# Side-chain replacements in an antibody Fv designed against HypA

The target is an archaeal HypA, a maturation factor that helps deliver nickel to hydrogenase. The site considered here lies toward its N-terminus, where helices and adjoining loops present both hydrophobic and charged side chains.

Target sequence: MVHEWALAESIVKTVLDIAKERKIKSVLSVEIAIGQLQQIELDILKDALNELKRGTLLEKAKFIFVEEEAEFQCRNCNNIWKFSDVKKDLKADEAEAIHFIPELAHVFIKCPRCGSPDFIVLKGRGIRISAIRGVTNGSPSFDNS

Starting Fv: VH: QVQLQESGPGLVKPSETLSLTCTVSGFSLDFYSYHWVRQAPGKGLEWLGVIDYNGRTDYNTPFTSRLTISVDTSKNQFSLKLSSVTAADTAVYYCARGDLLSFAHWGQGTLVTVSS VL: EIVLTQSPDFQSVTPKEKVTITCRASQSVSYNLHWYQQKPDQSPKLLIKHAAMLESGIPSRFSGSGSGTDFTLTINSLEAEDAATYYCQQSSSYPYTFGQGTKLEIK

The predicted pose of the binder on its target:
Amino acid sequence: MVHEWALAESIVKTVLDIAKERKIKSVLSVEIAIGQLQQIELDILKDALNELKRGTLLEKAKFIFVEEEAEFQCRNCNNIWKFSDVKKDLKADEAEAIHFIPELAHVFIKCPRCGSPDFIVLKGRGIRISAIRGVTNGSPSFDNS
Amino acid sequence: QVQLQESGPGLVKPSETLSLTCTVSGFSLDFYSYHWVRQAPGKGLEWLGVIDYNGRTDYNTPFTSRLTISVDTSKNQFSLKLSSVTAADTAVYYCARGDLLSFAHWGQGTLVTVSS
Amino acid sequence: EIVLTQSPDFQSVTPKEKVTITCRASQSVSYNLHWYQQKPDQSPKLLIKHAAMLESGIPSRFSGSGSGTDFTLTINSLEAEDAATYYCQQSSSYPYTFGQGTKLEIK
Repeated sequence: MVHEWALAESIVKTVLDIAKERKIKSVLSVEIAIGQLQQIELDILKDALNELKRGTLLEKAKFIFVEEEAEFQCRNCNNIWKFSDVKKDLKADEAEAIHFIPELAHVFIKCPRCGSPDFIVLKGRGIRISAIRGVTNGSPSFDNS
Repeated sequence: QVQLQESGPGLVKPSETLSLTCTVSGFSLDFYSYHWVRQAPGKGLEWLGVIDYNGRTDYNTPFTSRLTISVDTSKNQFSLKLSSVTAADTAVYYCARGDLLSFAHWGQGTLVTVSS
Repeated sequence: EIVLTQSPDFQSVTPKEKVTITCRASQSVSYNLHWYQQKPDQSPKLLIKHAAMLESGIPSRFSGSGSGTDFTLTINSLEAEDAATYYCQQSSSYPYTFGQGTKLEIK
């Protein structure tokens, strides 16, 4: 709850800063990429964003949420793979456990090339603003941060 | 850093118009809402009204006939005019920025006394 | 108009004790309730925003809780500098309103 409201505040402030810098007259939409391994109460985040945008340049903006798929890199063989590349090899309860407790990825996932359990997470943690669509001089504009 | 500062006469005669200006520095007036709040001596805080980034205003009910809030973006200022004042309008007047629904930034306040 | 009623109006408190101040809204304000501290001859200072979010630079002994109509400001271990008047404020709808204030004194 407090986490989602702090995040929503950060998102709104960041978009407003970008809009000022880029001289955006009207913000039409803001796309937010949420990492597959990122723990977040999405409904709480949506509610906070809708409240915090009131009275700002974002008041009529649409927030669009997309998932960023997790990517991993093996420390042993440097192979890079996506969560979808190994999901079929997980038991149903293991896949569900990772969904609720992402840290369990290191327990159940191994490199699909060499079998090593020693890997790093390249993508799939965090939340970022992936696009802002707005109007400047009568044309839609785009910002991909 | 956002800073707000109220300015205007400290003494106003009854039936005249109280006029105050809030100068905003460290940030442009765009993006947020700007509010006036007052506090009579020894009393609580009273919200007077707001002007948003589009110049739209909303006033507390008792003040709708007497209050005007305006903005001058070229000077980075917003202003309050309260007409037909009485002794009941004696108060410290604060300007504040609405920062995502709360007031994190306030002016220092200016006392306005309504007296003959 | 949304009326905010604080309780108590006044409290005299021994240092290091826990202080609780309540704010009740006449209708739901969701999480749009904020707390301010005001010392004599000073501007109000934001302490807690959105019911429970501690403003940057505010000591961690301050906390807020609640949603809807019932809200609480807590000072876990009162310090001498906490002597002040405290206000709640709603931003759910215009006109914005403040509670009547709660004055804290140190015994």

All structures and outcomes described here are computed predictions that have not been tested by measurement. Heavy- and light-chain residues carry the prefixes H: and L:, and target residues have none. Numbering is sequential along each chain and follows no antibody scheme. Each variant is built on the running best, initially the starting Fv.

## CDR-H3, CDR-L1 and CDR-H1

H:G98->L, when placed in CDR-H3 of the starting Fv, shifts predicted binding unfavorably. Neither design can be positioned reliably on HypA, so contacts cannot explain the result.

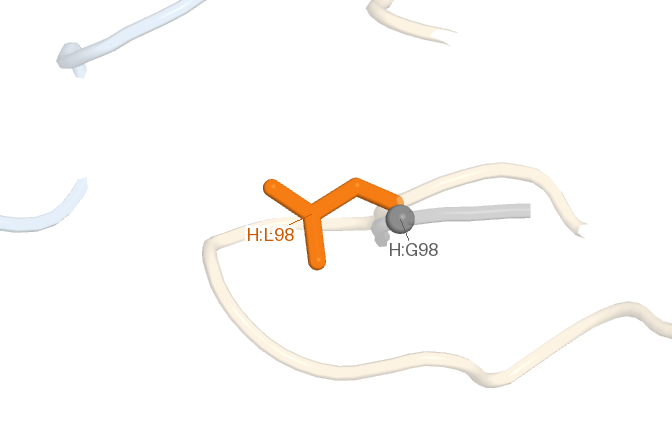
H:G98->L, with the old side chain in gray and the new in orange; target residues, blue in the close-ups, are too distant to be drawn here. Throughout, dashed lines are the polar contacts of just the one model drawn; some don't hold up in repeat predictions, and the text doesn't count them.

Introducing L:N32->H into CDR-L1 decreases the expected affinity. A small amide gives way to a bulkier imidazole, but the binding geometry remains too uncertain to implicate any contact.

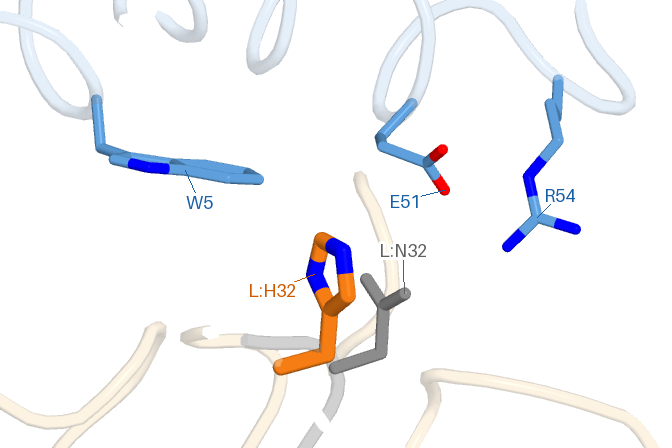
L:N32->H, shown with target W5, E51 and R54.

For H:F31->W in CDR-H1, computed binding is weaker. The larger aromatic ring leaves the placement of the Fv unresolved, and the starting design remains the running best.

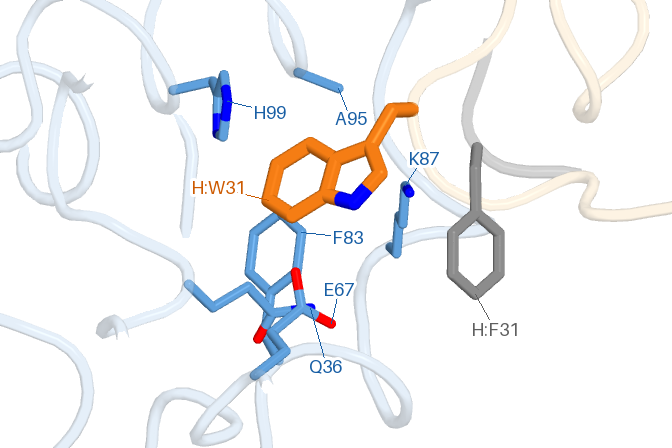
H:F31->W, with the old binder overlaid on the new pose, near target Q36, E67, F83, K87, A95 and H99.

H:S28->G, also in CDR-H1, shifts modelled binding favorably and is carried forward. The Fv now adopts a defined pose, in which H:G28 only grazes K20. So marginal a contact is unlikely to explain the gain; glycine may instead permit a loop conformation that brings its neighbors onto the target.

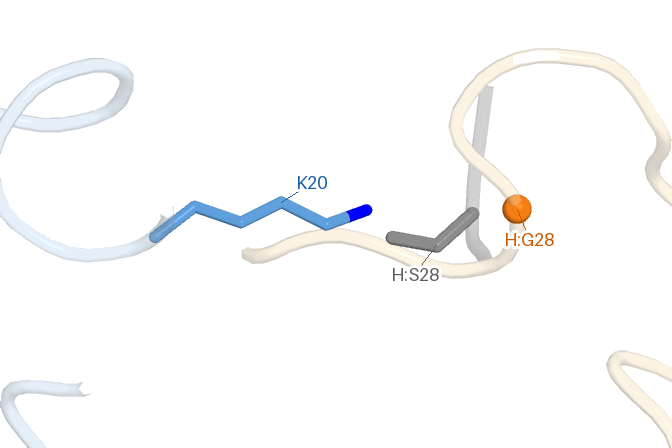
H:S28->G, shown with target K20.

Introducing H:Y34->L into the same loop lowers predicted affinity. Neither side chain makes lasting contact with HypA, yet the H:F27 backbone loses its hydrogen bond to K20, H:F31 leaves A19, and H:Y32 leaves L16. The tyrosine probably supports the shape of CDR-H1 from behind the interface.

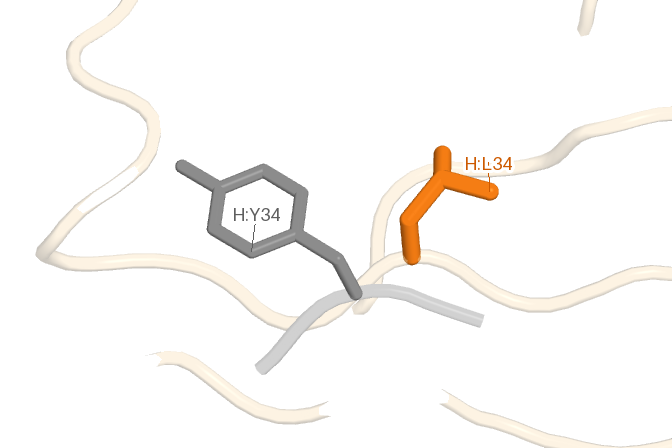
H:Y34->L, with no target residue near enough to be drawn.

## CDR-H3 and the light-chain loops

For H:L100->V/L:S91->H, in CDR-H3 and CDR-L3, computed binding is much weaker. In the running best, H:L100 rests against E9, V12 and K13 along one helix, and L:S91 makes a backbone hydrogen bond to R54. The variant has no reliable pose. Valine's shorter reach or histidine's bulk could be responsible, but their effects are not separated.

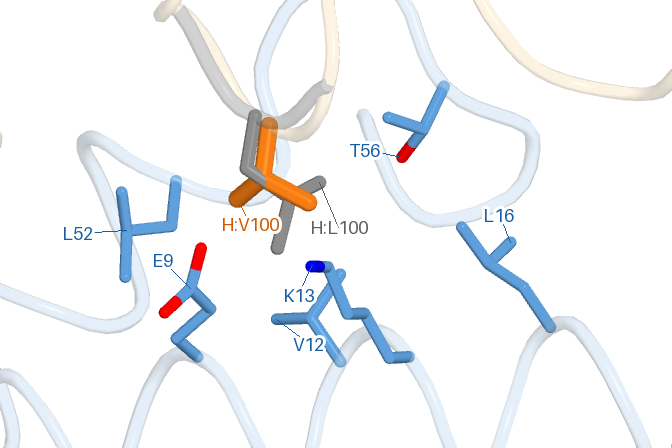
H:L100->V, shown with target E9, V12, K13, L16, L52 and T56.

L:Y31->S, placed in CDR-L1, leaves predicted binding about where it was. Tyrosine covers M1 and W5, whereas serine reaches only W5, suggesting that the contact with the terminal methionine contributes little. The running best keeps tyrosine.

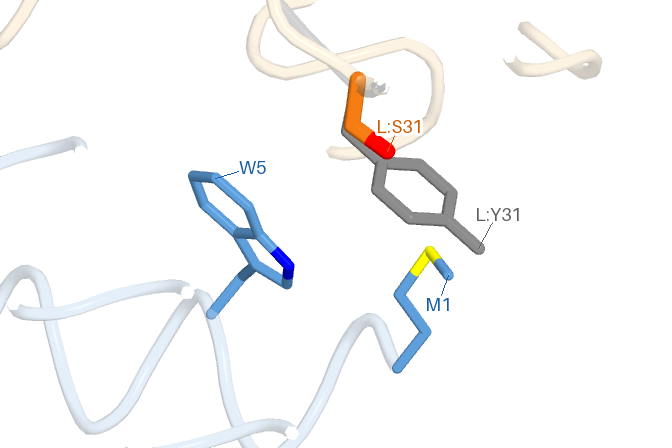
L:Y31->S, shown with target M1 and W5.

Introducing H:L100->Y sharply decreases the expected affinity. Leucine's fit against E9, V12 and K13 gives way to an uncertain placement of the whole Fv. Leucine suits V12 and the aliphatic stems of the two charged residues, and this space plausibly cannot accommodate a large, rigid ring.

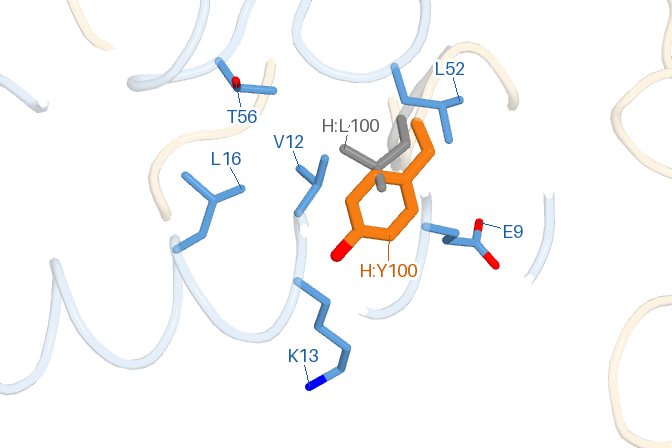
H:L100->Y, shown with target E9, V12, K13, L16, L52 and T56.

## Around L57 and E51

For H:F31->V/L:S30->R, in CDR-H1 and CDR-L1, computed binding is tighter, and both replacements are carried forward. H:F31 lies against L16, A19, K20 and L57; valine gives up A19, stays on L16 and K20, and forms a backbone-to-backbone hydrogen bond with L57. The smaller side chain may let the main chains approach. L:S30 has no persistent partner, whereas the long, positive arginine lies along E51 and forms a salt bridge with it. The H:F27 backbone hydrogen bond to K20 is lost, and the net gain cannot be assigned to either replacement alone.

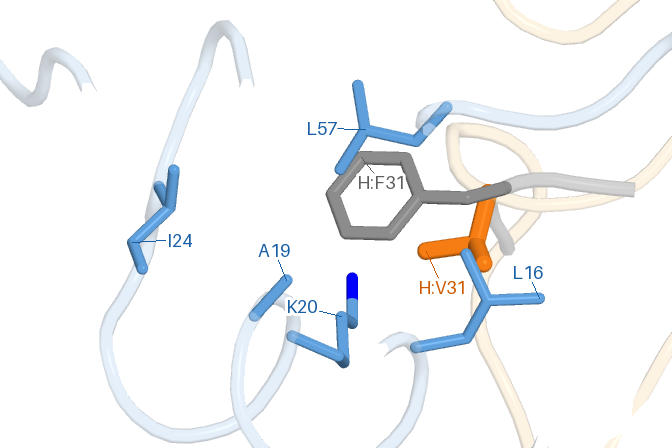
H:F31->V, shown with target L16, A19, K20, I24 and L57.

H:Y53->L, placed in CDR-H2, shifts modelled binding unfavorably. Tyrosine spans G55, T56 and L57, while leucine misses G55, and H:L100 also loses contact with L52. A flat ring probably covers the exposed backbone at glycine better than a branched side chain does.

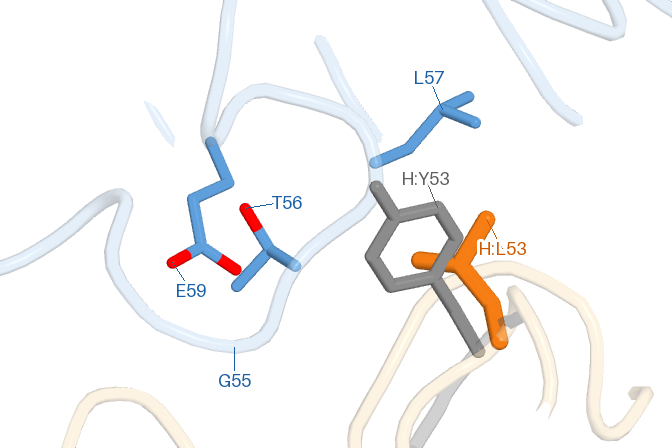
H:Y53->L, shown with target G55, T56, L57 and E59.

Introducing H:Y53->R/L:R30->L greatly reduces predicted affinity. The pair removes both the ring over G55, T56 and L57 and the charge that pairs with E51. No dependable pose remains to show which change matters more.

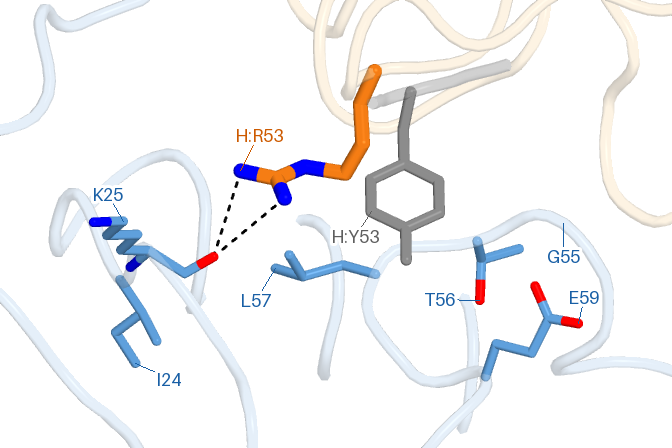
H:Y53->R, shown with target I24, K25, G55, T56, L57 and E59.

For H:Y53->T/H:L100->S, computed binding is essentially unaltered, and neither replacement is kept. Of the tyrosine's partners, threonine retains only T56. Serine trades packing against E9, V12, K13 and L52 for a hydrogen bond to E9, and H:S33 gains a backbone-to-backbone hydrogen bond with G55. These polar contacts may offset the lost packing.

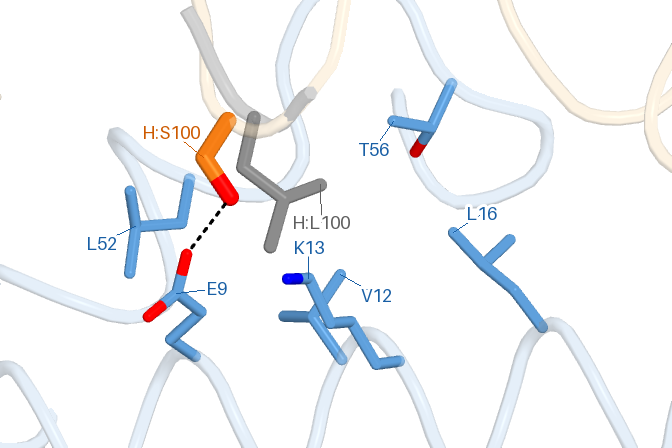
H:L100->S, shown with target E9, V12, K13, L16, L52 and T56.

## Charged residues of the N-terminal helix

H:F27->D, placed in CDR-H1, shifts predicted binding favorably and joins the running best. Phenylalanine simply leans on K20, whereas aspartate forms a salt bridge with it. Pairing with the lysine's charge appears to be worth more than covering its stem, even though H:L100 loses contact with L52.

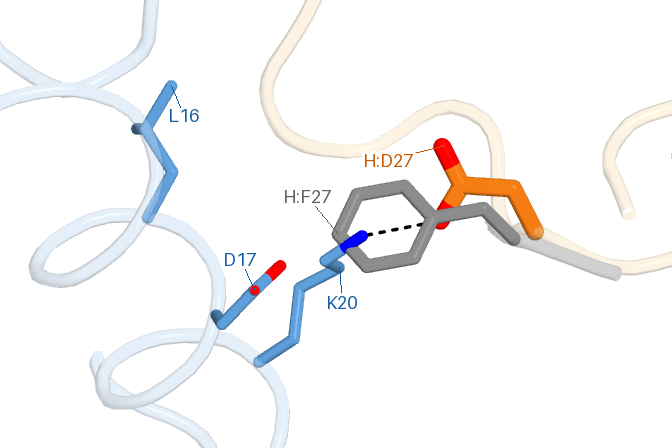
H:F27->D, shown with target L16, D17 and K20.

Introducing the framework replacement L:K49->R leaves the expected affinity roughly unchanged, and lysine stays. Both residues form a salt bridge with E9; arginine also packs against it and avoids lysine's close approach to the positive K13. L:H50 gains a hydrogen bond to E9 and L:M53 gains packing there, while H:L101 leaves E51. The added contacts bring no clear net benefit, perhaps because the main charge pairing already exists.

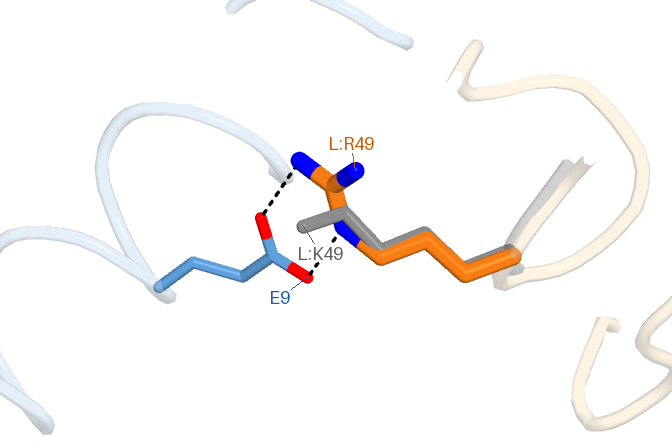
L:K49->R, shown with target E9.

## The R54 to K60 loop and its surroundings

For H:Y53->L, now in the background containing H:D27, computed binding is again weaker. Leucine loses G55 and T56 and touches only L57, while H:V31 loses its packing on K20 and its backbone hydrogen bond with L57. The tyrosine may therefore also help to seat neighboring CDR-H1.

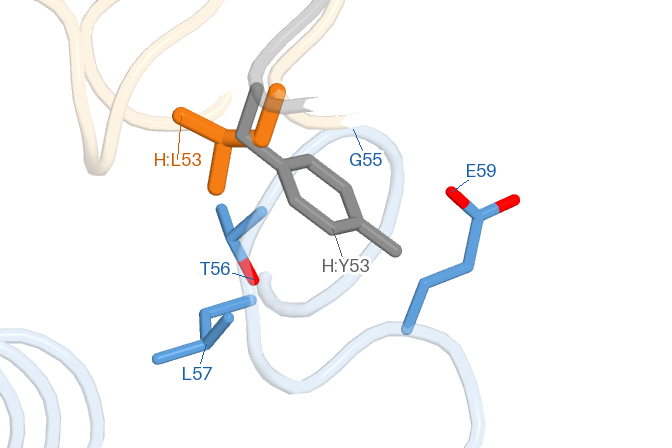
H:Y53->L, shown with target G55, T56, L57 and E59.

H:V31->F/L:S93->G, placed in the running best, shifts modelled binding unfavorably. Phenylalanine keeps the packing on L16, K20 and L57 but lacks the backbone hydrogen bond, and H:Y32 and H:Y53 leave L16 and G55, respectively. A new salt bridge from H:D99 to K13 and the separation of H:D52 from the like-charged E59 evidently do not compensate. Neither residue at L:93, in CDR-L3, holds a target contact, but glycine could loosen that loop, so the cause remains ambiguous.

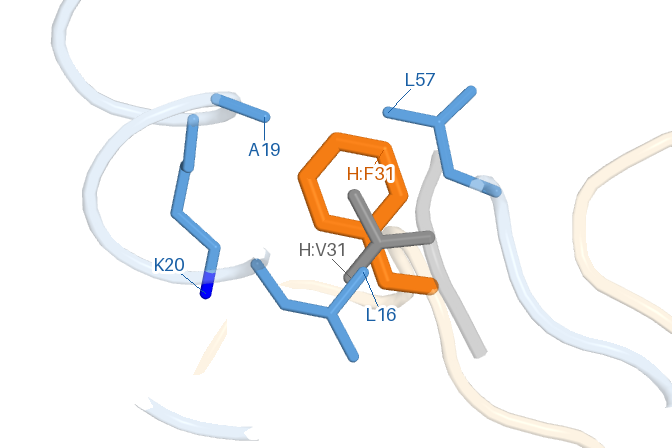
H:V31->F, shown with target L16, A19, K20 and L57.

Introducing H:Y53->R/L:N32->D strongly decreases predicted affinity. Arginine keeps only the L57 contact of the tyrosine. L:N32 hydrogen-bonds to E51, whereas aspartate puts a negative charge beside that glutamate, although it also forms a salt bridge with R54. H:V31 loses both packing and hydrogen bonding with L57, and H:D52 is no longer close to E59. Poorer coverage of the loop and repulsion at E51 may both contribute.

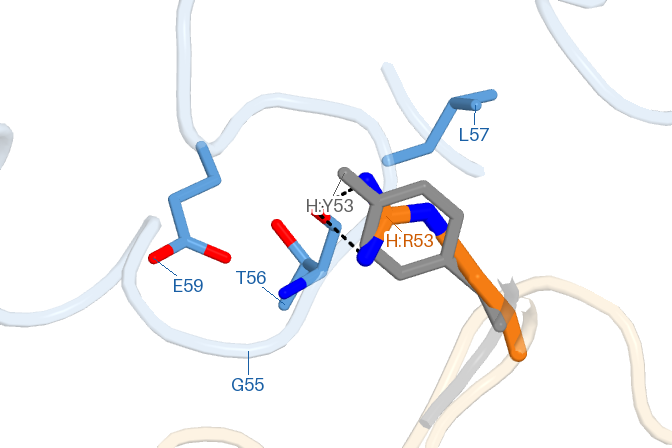
H:Y53->R, shown with target G55, T56, L57 and E59.

## The whole interface

The best design carries H:F27->D/H:S28->G/H:F31->V/L:S30->R. It is predicted to bind far better than the starting Fv, with moderate confidence in the modelled interface.

Final Fv: VH: QVQLQESGPGLVKPSETLSLTCTVSGDGLDVYSYHWVRQAPGKGLEWLGVIDYNGRTDYNTPFTSRLTISVDTSKNQFSLKLSSVTAADTAVYYCARGDLLSFAHWGQGTLVTVSS VL: EIVLTQSPDFQSVTPKEKVTITCRASQSVRYNLHWYQQKPDQSPKLLIKHAAMLESGIPSRFSGSGSGTDFTLTINSLEAEDAATYYCQQSSSYPYTFGQGTKLEIK

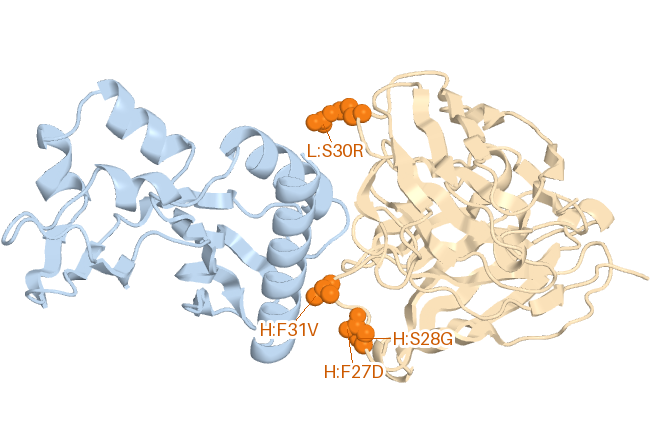
The final complex, with HypA in pale blue, the Fv in pale orange and the side chains that differ from the start as orange spheres.

In CDR-H1, the predictions favor an acidic residue at H:27 opposite K20, glycine at H:28 and a supporting tyrosine at H:34. They also favor, as a pair, a compact valine at H:31 against L16, K20 and L57 and arginine at L:30 opposite E51. Tyrosine at H:53 covers G55 to L57, and leucine at H:100 fits against E9, V12 and K13. Small hydroxyl side chains at these two positions are tolerated together but offer no predicted gain.

The model also places a neutral hydrogen-bond donor, L:N32, at E51, and accepts either lysine or arginine at L:49 opposite E9. H:L101, L:H50 and L:M53 add packing around L52 and W5, and H:R56 pairs with E59, although no variant tests these positions.

The predictions argue against tyrosine at H:100 and leucine at H:34 or H:53. Less certainly, because they appear only in paired replacements, arginine at H:53 and an acidic residue beside E51 are also to be avoided.